# Designing a nanobody against a heavy-metal-associated domain protein

The target is a heavy-metal-associated domain protein from Flavobacteriaceae: MRTSIIIQNLKCGGCVKTIITKLAELPTISEIEINTKTSTVSFTTTNTDDALEVKAKLKALGYPSIEDANSILTKAKSFVSCASGRMK

The starting nanobody, numbered sequentially along its chain, is: QVQLVETGGGLVQTGGSLRLSCKASGRTSSLRYVGWFRQAPGKERDFVAKIRVSSGSTTYADSVKGRFTISRDNASNMVYLLMNNLKPEDTAVYYCAALVATVDDLDNPEVYVYWGQGTQVTVSS

Predicted structure:
Amino acid sequence: MRTSIIIQNLKCGGCVKTIITKLAELPTISEIEINTKTSTVSFTTTNTDDALEVKAKLKALGYPSIEDANSILTKAKSFVSCASGRMK
Amino acid sequence: QVQLVETGGGLVQTGGSLRLSCKASGRTSSLRYVGWFRQAPGKERDFVAKIRVSSGSTTYADSVKGRFTISRDNASNMVYLLMNNLKPEDTAVYYCAALVATVDDLDNPEVYVYWGQGTQVTVSS
């Protein structure tokens, strides 16, 4: 099943690198696609529970869905996450 | 996880040719794109060429189009950059990079997850 999540705080290429790096660690997802113009992360899973795990992981990295609250903490996490991706 | 190692750099005269090689190892089935970037002293890392793993479709920066050819051997997980008619402005460290995802900004080095160590290409006048 294919899932698309519009996320918040997607600001730079380093953010993209971080998202890809962390999502690629999950063995249950495939066909990762990121559209930076629409702030959309898309992926394929076999079930809904795995898709919810991806949504939770994105939120933990500082990229909550547009339906979720975007706190000072999540904004700070996304800044660190973006910077970390650019450094390597 | 994917490891990339470049080889084939060196010193060459203007008008000469070199072929760079990029060996991919590890979890190579996840690769979607492999690209070459280069960085001249004091400059940012610039896009050179990329190849889509699934289709073999290739894309080149305008500055190298017609002179450079990217190719791929899936059986050996090798990606090559054949550089013909080299010019002094081609002098740079050349990097192989790989993506395990699809992104709308594939010429941006910042989105690439895996990188080789780089190989120096020096073109003397």
């Amino acid at each position: 099943m294919r899932t698309s999540i519009i996320i918040q705080n997607l600001k730079c290429g380093g953010c993209v690198k971080t998202i890809i790096t962390k999502l690629a660690e999950l063995p249950t997802i495939s066909e990762i696609e990121i559209n930076t113009k629409t702030s959309t992360v898309s992926f394929t899973t076999t079930n809904t529970d795995d898709a919810l795990e991806v949504k939770a992981k994105l939120k933990a990295l500082g990229y909550p869905s547009i339906e979720d609250a975007n706190s000072i903490l999540t904004k700070a996490k996304s800044f660190v996450s973006c910077a970390s991706g650019r450094m390597k | 996880q994917v490891q990339l190692v470049e080889t084939g750099g060196g010193l060459v005269q203007t008008g000469g040719s070199l072929r760079l090689s990029c060996k991919a190892s590890g979890r190579t089935s996840s690769l979607r794109y492999v690209g070459w970037f280069r960085q001249a002293p004091g400059k940012e890392r610039d896009f050179v060429a990329k190849i889509r793993v699934s289709s073999g479709s290739t894309t080149y920066a305008d500055s190298v189009k017609g002179r450079f050819t990217i190719s791929r051997d899936n059986a050996s997980n090798m990606v090559y950059l054949l550089m013909n008619n080299l010019k002094p402005e081609d002098t740079a460290v050349y990097y192989c990079a790989a993506l395990v995802a699809t992104v709308d900004d594939l010429d941006n080095p910042e989105v690439y997850v895996y990188w080789g160590q780089g190989t120096q290409v020096t073109v003397s006048s």

All structures and binding outcomes here are computed predictions, with no experiments behind them.

## The CDR3 loop

The first design combines Thr102→Arg/Glu110→Asn/Val113→Tyr in the binder's CDR3. Thr102 forms backbone hydrogen bonds with target Ile32 and Ile34 and rests against target Glu33. Glu110 meets target Gly13 and forms a salt bridge with target Arg86, while Val113 lies against target Ile20.

The variant should bind much less tightly than the parent sequence, the best design so far, which stays in place. Arg102 keeps the old contacts, but Asn110 only grazes target Lys17, and Tyr113 trades Ile20 for target Lys17 and Thr21. Lost packing is a plausible cause, though no single replacement can be blamed.

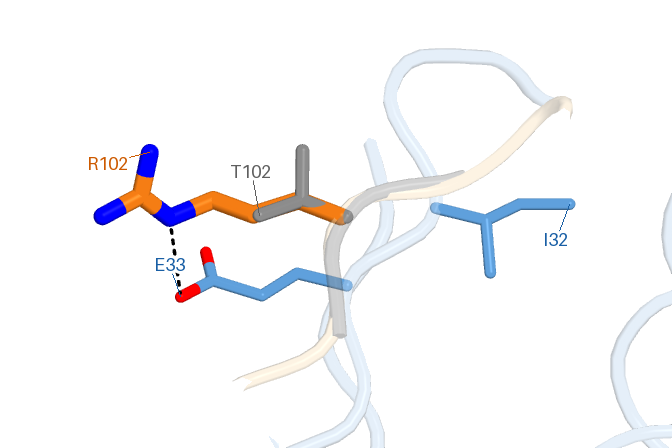
Thr102→Arg beside target Ile32 and Glu33, with the old side chain gray, the new one orange and target residues blue. Dashes in these pictures mark polar contacts in a single prediction; the description keeps to bonds found in a majority of the models.

Glu110→Met alters the binder's contact with target Gly13 and Arg86 on its own. Predicted affinity is essentially unaltered, and the parent keeps Glu110. Methionine reaches both residues without forming a salt bridge, suggesting that the charge pair adds little or that packing compensates for it.

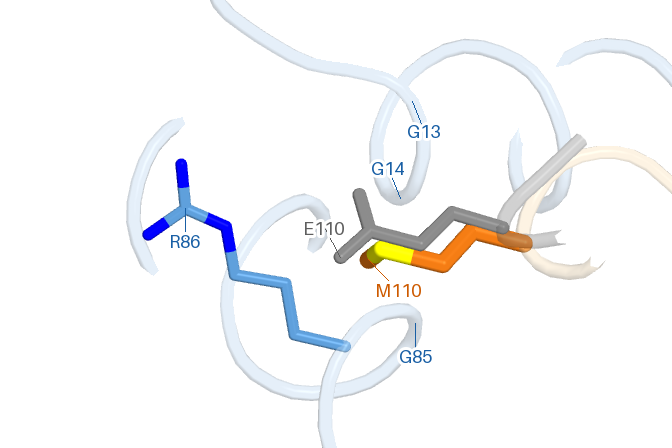
Glu110→Met near target Gly13, Gly14, Gly85 and Arg86.

Next comes Asp104→Ser/Asn108→Ser. Binder Asp104 makes a backbone hydrogen bond with target Ile34, sits against target Asn35 and Thr36, and hydrogen-bonds to both the backbone and side chain of Thr36. Asn108 merely brushes target Gly13.

Against the target, this variant is predicted to perform far worse than the parent and is dropped. Ser104 retains only hydrogen bonding to Thr36, and Ser108 has no lasting contact. A lone hydroxyl probably cannot do the work of a carboxylate here, although the second replacement may contribute.

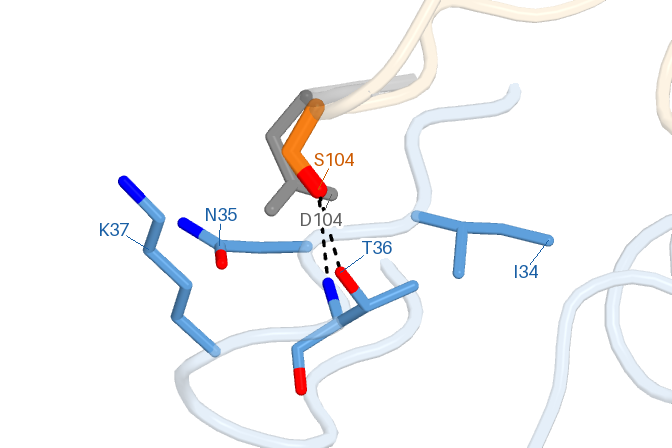
Asp104→Ser with target Ile34, Asn35, Thr36 and Lys37.

In Arg27→Met/Ala101→Glu/Asp104→Gln, the same aspartate changes along with Arg27 of CDR1, which skims target Ala24, and Ala101, which nestles against target Ile20 and Ile32. The change is expected to hurt binding badly and is not kept. The variant cannot be placed reliably on the target, so its contacts are unknown. Putting a charge between isoleucines and disturbing the hydrogen bonds at Thr36 could each be costly.

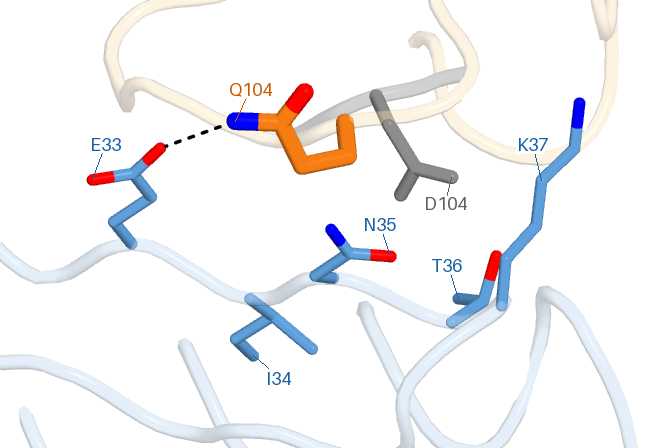
Asp104→Gln beside the target segment from Glu33 to Lys37.

## CDR1 and the helix-facing part of CDR3

Arg32→Lys/Tyr112→Trp alters two marginal contacts: binder Arg32, in CDR1, lies just within reach of target Glu31, and Tyr112 just within reach of target Lys17. The prediction is a better binder, and this design becomes the parent sequence.

Lys32 now forms a salt bridge with Glu31, while Trp112 still only grazes Lys17. Lysine may place its charge better than the longer arginine does, but the tryptophan could share the credit.

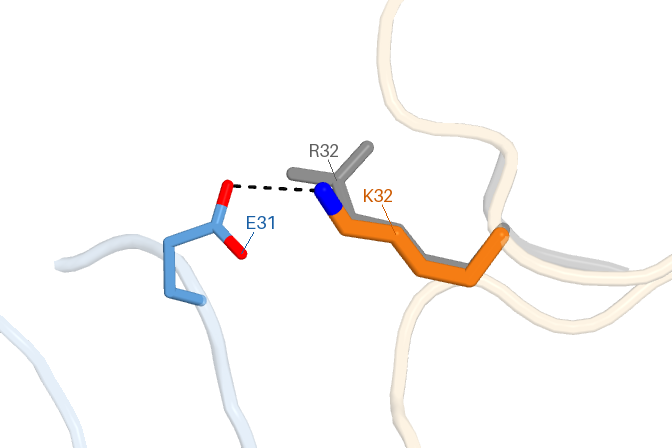
Binder Arg32→Lys next to target Glu31.

Val111→Trp/Trp112→Gln replaces the binder valine that rests against Val16 in the target's helix, together with the tryptophan near target Lys17. The model estimates sharply diminished binding, so the parent stands. No dependable arrangement of the complex emerges. Tryptophan may be too bulky for the valine's place, and losing the ring at 112 may also matter.

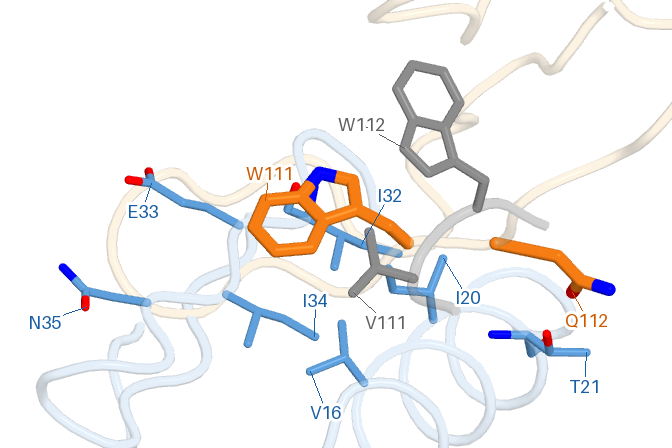
Val111→Trp/Trp112→Gln overlaid on the parent's pose, with target residues including Val16, Ile20 and Ile34.

The next design is Glu110→Arg/Trp112→Phe. In the current parent, Glu110 sits against target Gly13 without the earlier bridge to target Arg86, and Trp112 remains at the fringe of target Lys17.

This variant should bind less tightly than the parent and is set aside. Both new residues keep the old contacts, which therefore do not explain the result. A positive charge near Lys17 and Arg86 might be unwelcome, or the smaller ring might support the loop less well.

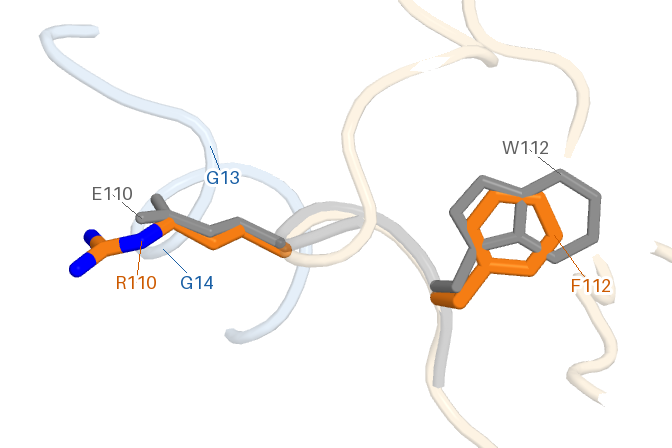
Glu110→Arg/Trp112→Phe near target Gly13 and Gly14.

Leu99→Ile changes a CDR3 residue that makes only glancing contact with target Ile20. Predicted affinity improves, and Ile99 is carried forward. The new side chain settles against Ile20. Leucine and isoleucine are isomers, so the gain probably comes from shape: branching nearer the backbone appears to put hydrophobic surface where the target can meet it.

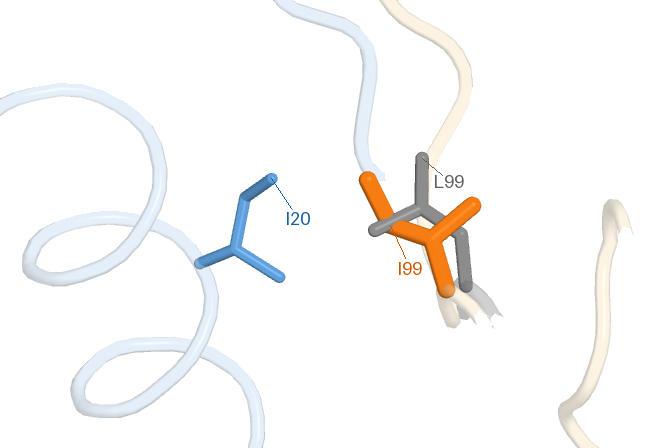
Leu99→Ile beside target Ile20.

Asn108→Asp/Glu110→Thr/Trp112→Gln changes the binder residues that skim target Gly13, rest against it and graze target Lys17, respectively. The variant is predicted to perform far worse than the parent and goes no further. Its position on the target is uncertain. Gln112 has now appeared in two such designs, which casts suspicion on it without isolating its effect.

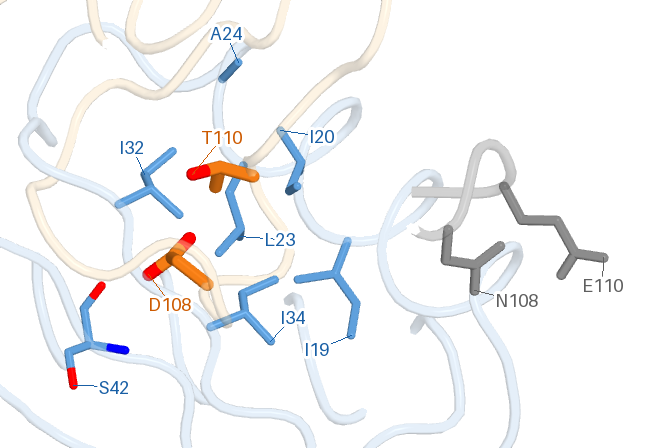
Asn108→Asp and Glu110→Thr overlaid on the parent's pose, with target residues including Ile20, Leu23, Ile32 and Ile34.

Asn108→Leu/Glu110→Tyr/Val111→Leu makes this stretch more hydrophobic. In the parent, Asn108 and Glu110 face target Gly13, and Val111 fits against both Gly13 and target Val16. The change is expected to hurt binding severely and is discarded.

The binder shifts on the target. Leu108 has no stable contact, Tyr110 lies against Val16 and target Lys17, and Leu111 only brushes target Ile20. Binder Arg27 gains contact with target Pro27, while binder Lys32 leans on target Glu31 and forms a salt bridge with target Glu33. However, binder Ile99 and Val113 lose Ile20, and Thr102 loses Glu33. The new contacts apparently fail to make up for the original fit.

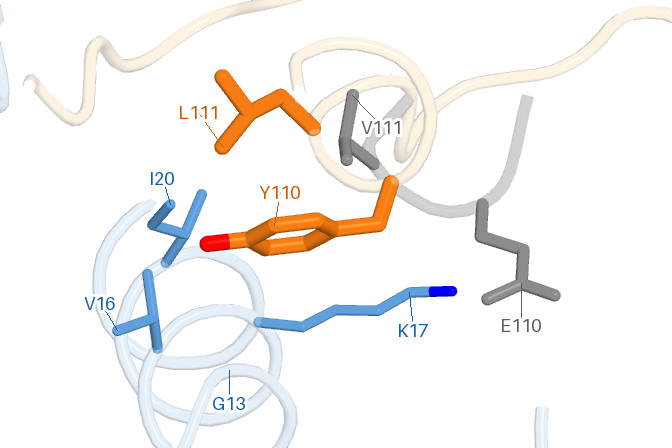
Glu110→Tyr/Val111→Leu with the parent overlaid on the new pose, beside target Gly13, Val16, Lys17 and Ile20.

Trp112→Asp changes only the binder ring at the fringe of target Lys17. The prediction is a much worse binder, so Trp112 stays. No trustworthy pose is found, even though aspartate could in principle pair with lysine. The slight contact cannot explain so large an effect. An aromatic residue here may help hold CDR3 in shape, which would also fit both Gln112 designs.

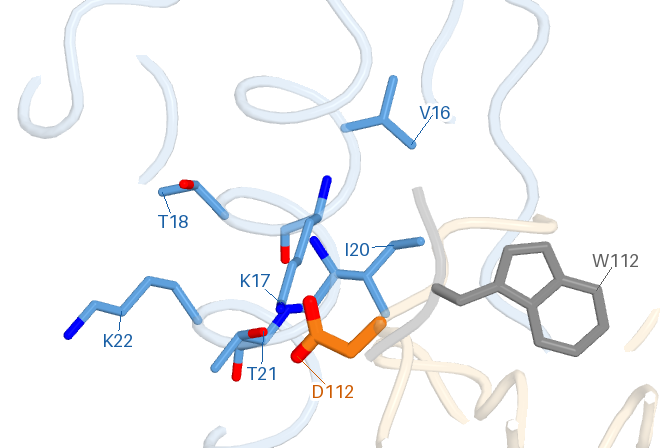
Trp112→Asp overlaid on the parent's pose, near target Val16, Lys17, Ile20 and Thr21.

Lys32→Gly/Asn108→Pro/Glu110→Asp replaces the binder's salt-bridge partner for target Glu31 and the residues near target Gly13. The model estimates greatly diminished binding, and the parent is retained. Gly32 and Pro108 make no persistent contact, while Asp110 only skims target Gly13, Gly14, Lys17, Gly85 and Arg86. The missing salt bridge, a shorter reach at 110 and proline's backbone restriction could all contribute.

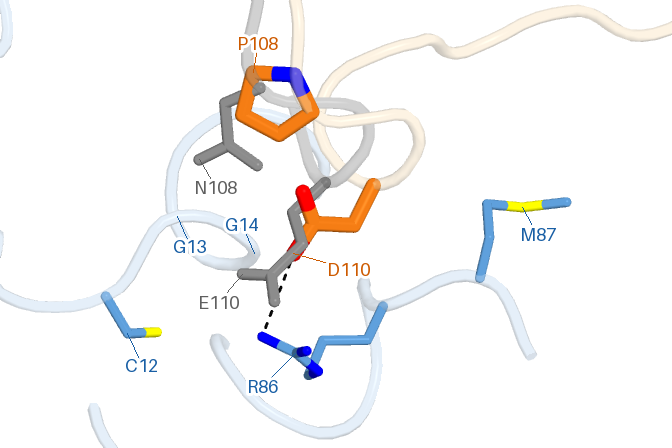
Asn108→Pro and Glu110→Asp near target Cys12, Gly13, Gly14, Arg86 and Met87.

## CDR3 beside the target's strand

Val103→Tyr enlarges a binder residue that sits against target Val16. The variant should bind far less tightly than the parent, which keeps its valine. The complex has no well-defined predicted arrangement. Tyrosine probably needs more room than is available, and crowding here could disturb the neighboring hydrogen bonds from positions 102 and 104.

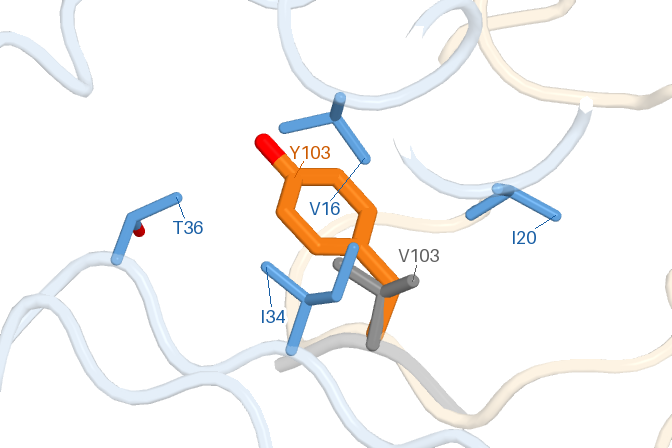
Val103→Tyr among target Val16, Ile20, Ile34 and Thr36.

Asp105→Gly removes a binder side chain that only lightly meets target Thr36. Predicted affinity is compromised, and Asp105 is retained. Glycine makes no regular contact, although binder Val103 gains one with target Ile34. These small differences do not account well for the loss; glycine may make the loop beside Asp104 too flexible.

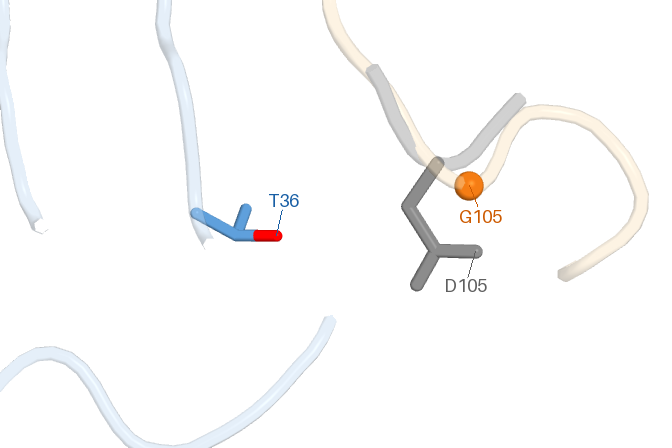
Asp105→Gly next to target Thr36.

Ser29→Asp/Val100→Pro/Thr102→Tyr spans CDR1 and CDR3. Binder Ser29 has no consistent target contact, and Val100 grazes target Ile20 and Ala24. Thr102 pairs its backbone with target Ile32 and Ile34 and rests against target Glu33. The variant is predicted to perform better than the parent and takes its place.

Asp29 remains out of contact, but Pro100 fits against Ile20, and Tyr102 keeps the threonine's interactions while adding a hydrogen bond to target Glu31. Proline may both fill space and steady the loop, while tyrosine has the length to reach a new partner. Their separate contributions are unknown.

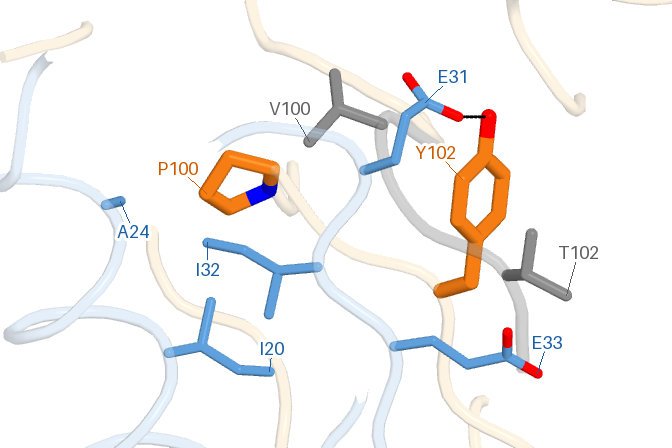
Val100→Pro and Thr102→Tyr with target Ile20, Ala24, Glu31, Ile32 and Glu33.

Tyr102→Arg/Asp104→Thr replaces that tyrosine, which spans target Glu31 to Ile34, and the aspartate that holds target Asn35 and Thr36. The change is expected to hurt binding greatly and is not adopted. Arg102 keeps backbone bonding and packing only with target Ile32, and Thr104 just brushes target Glu33. Arginine preserved the backbone pairing in the first design, so the loss of Asp104 may be what loosens it here, though the effects cannot be separated.

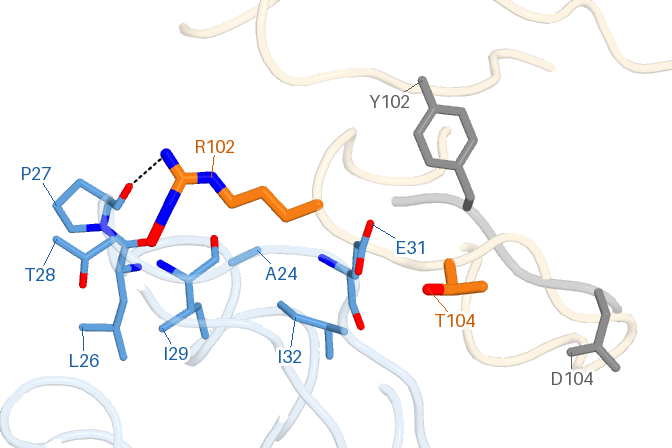
Tyr102→Arg/Asp104→Thr with the parent overlaid on the new pose, near target Ala24, Pro27, Glu31 and Ile32.

Asp104→Glu keeps the charge of the binder residue at target Asn35 and Thr36 but lengthens it by one methylene group. The prediction is a worse binder, and the parent is unchanged. Glu104 loses the hydrogen bonds and only grazes target Ile34, while binder Val113 picks up target Thr21. Charge alone appears insufficient, probably because the carboxylate must sit at the right distance from the backbone.

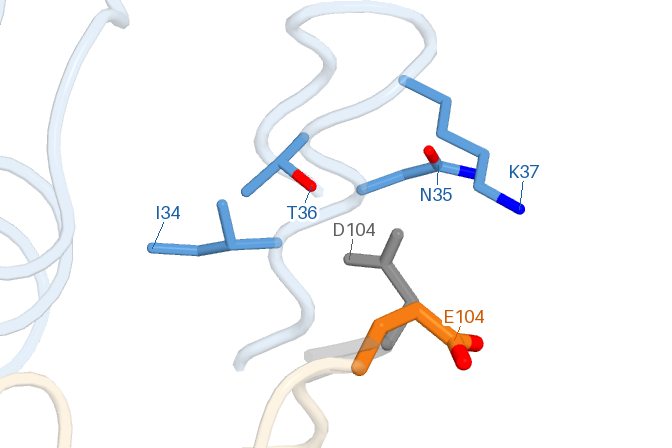
Asp104→Glu with target Ile34, Asn35, Thr36 and Lys37.

Tyr102→Phe/Val111→Pro alters the binder tyrosine that hydrogen-bonds to target Glu31 and the valine against target Gly13 and Val16. The model estimates drastically diminished binding, so neither replacement is kept. The variant finds no convincing placement. Phenylalanine lacks the hydroxyl, but earlier parents managed without the bond to Glu31, so a backbone distortion from Pro111 is a reasonable, unproven suspect.

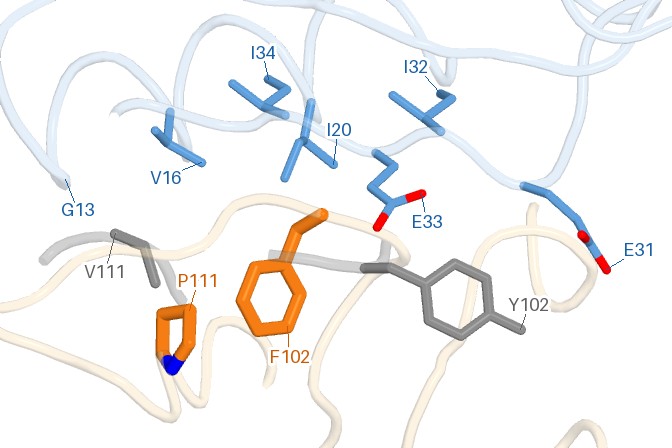
Tyr102→Phe/Val111→Pro with target residues including Gly13, Val16, Ile20, Glu31 and Glu33.

Asp104→Gly removes the binder side chain that engages target Asn35 and Thr36. This variant should bind less tightly than the parent and is left behind. Gly104 only skims target Ile34, and binder Val103 loses target Val16, although binder Arg27 gains a hydrogen bond to the backbone of target Ala24. The aspartate seems to position its neighbor as well as make its own bonds.

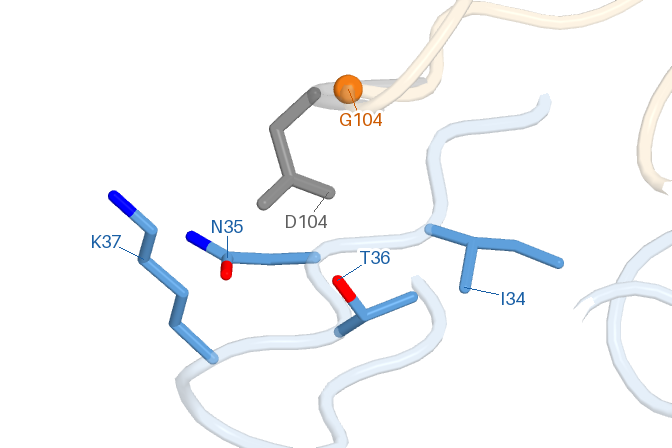
Asp104→Gly with target Ile34, Asn35, Thr36 and Lys37.

## The whole interface

The best design overall carries Ser29→Asp/Arg32→Lys/Leu99→Ile/Val100→Pro/Thr102→Tyr/Tyr112→Trp. It is predicted to bind far better than the starting nanobody, with a confidently modelled interface.

Its sequence is: QVQLVETGGGLVQTGGSLRLSCKASGRTDSLKYVGWFRQAPGKERDFVAKIRVSSGSTTYADSVKGRFTISRDNASNMVYLLMNNLKPEDTAVYYCAAIPAYVDDLDNPEVWVYWGQGTQVTVSS

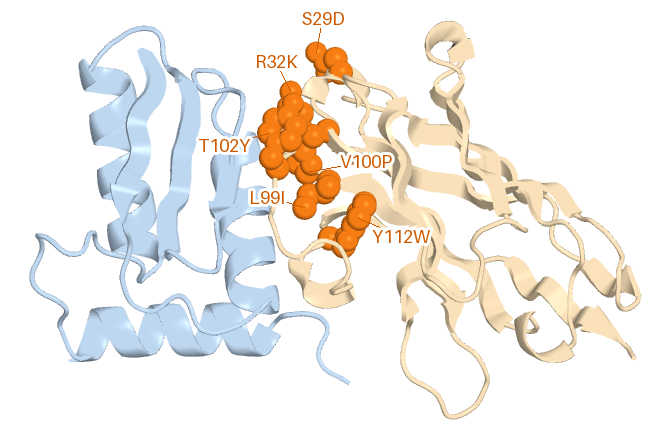
The final complex, with the target pale blue, the binder pale orange and side chains that differ from the start shown as orange spheres.

The predictions favor compact, nonpolar side chains against the target's helix. Binder Ile99, Pro100, Ala101 and Val113 gather around target Ile20, while binder Val103 and Val111 cover target Val16. Extra bulk appears risky, most clearly at 103.

Along the target's strand, they favor backbone pairing from binder position 102 to target Ile32 and Ile34, with Tyr102 and the CDR1 residue Lys32 both reaching target Glu31. Binder position 104 prefers aspartate for hydrogen bonding to target Thr36: glutamate and glycine each lower predicted binding on their own.

At the edges, binder position 110 accepts glutamate or, in the starting background, methionine against target Gly13. Trp112 and Asp105 are worth keeping despite their faint contacts. The predictions argue against glycine at 105, a nonaromatic polar residue at 112, and combinations that pull CDR3 away from the target's Ile20 or Thr36.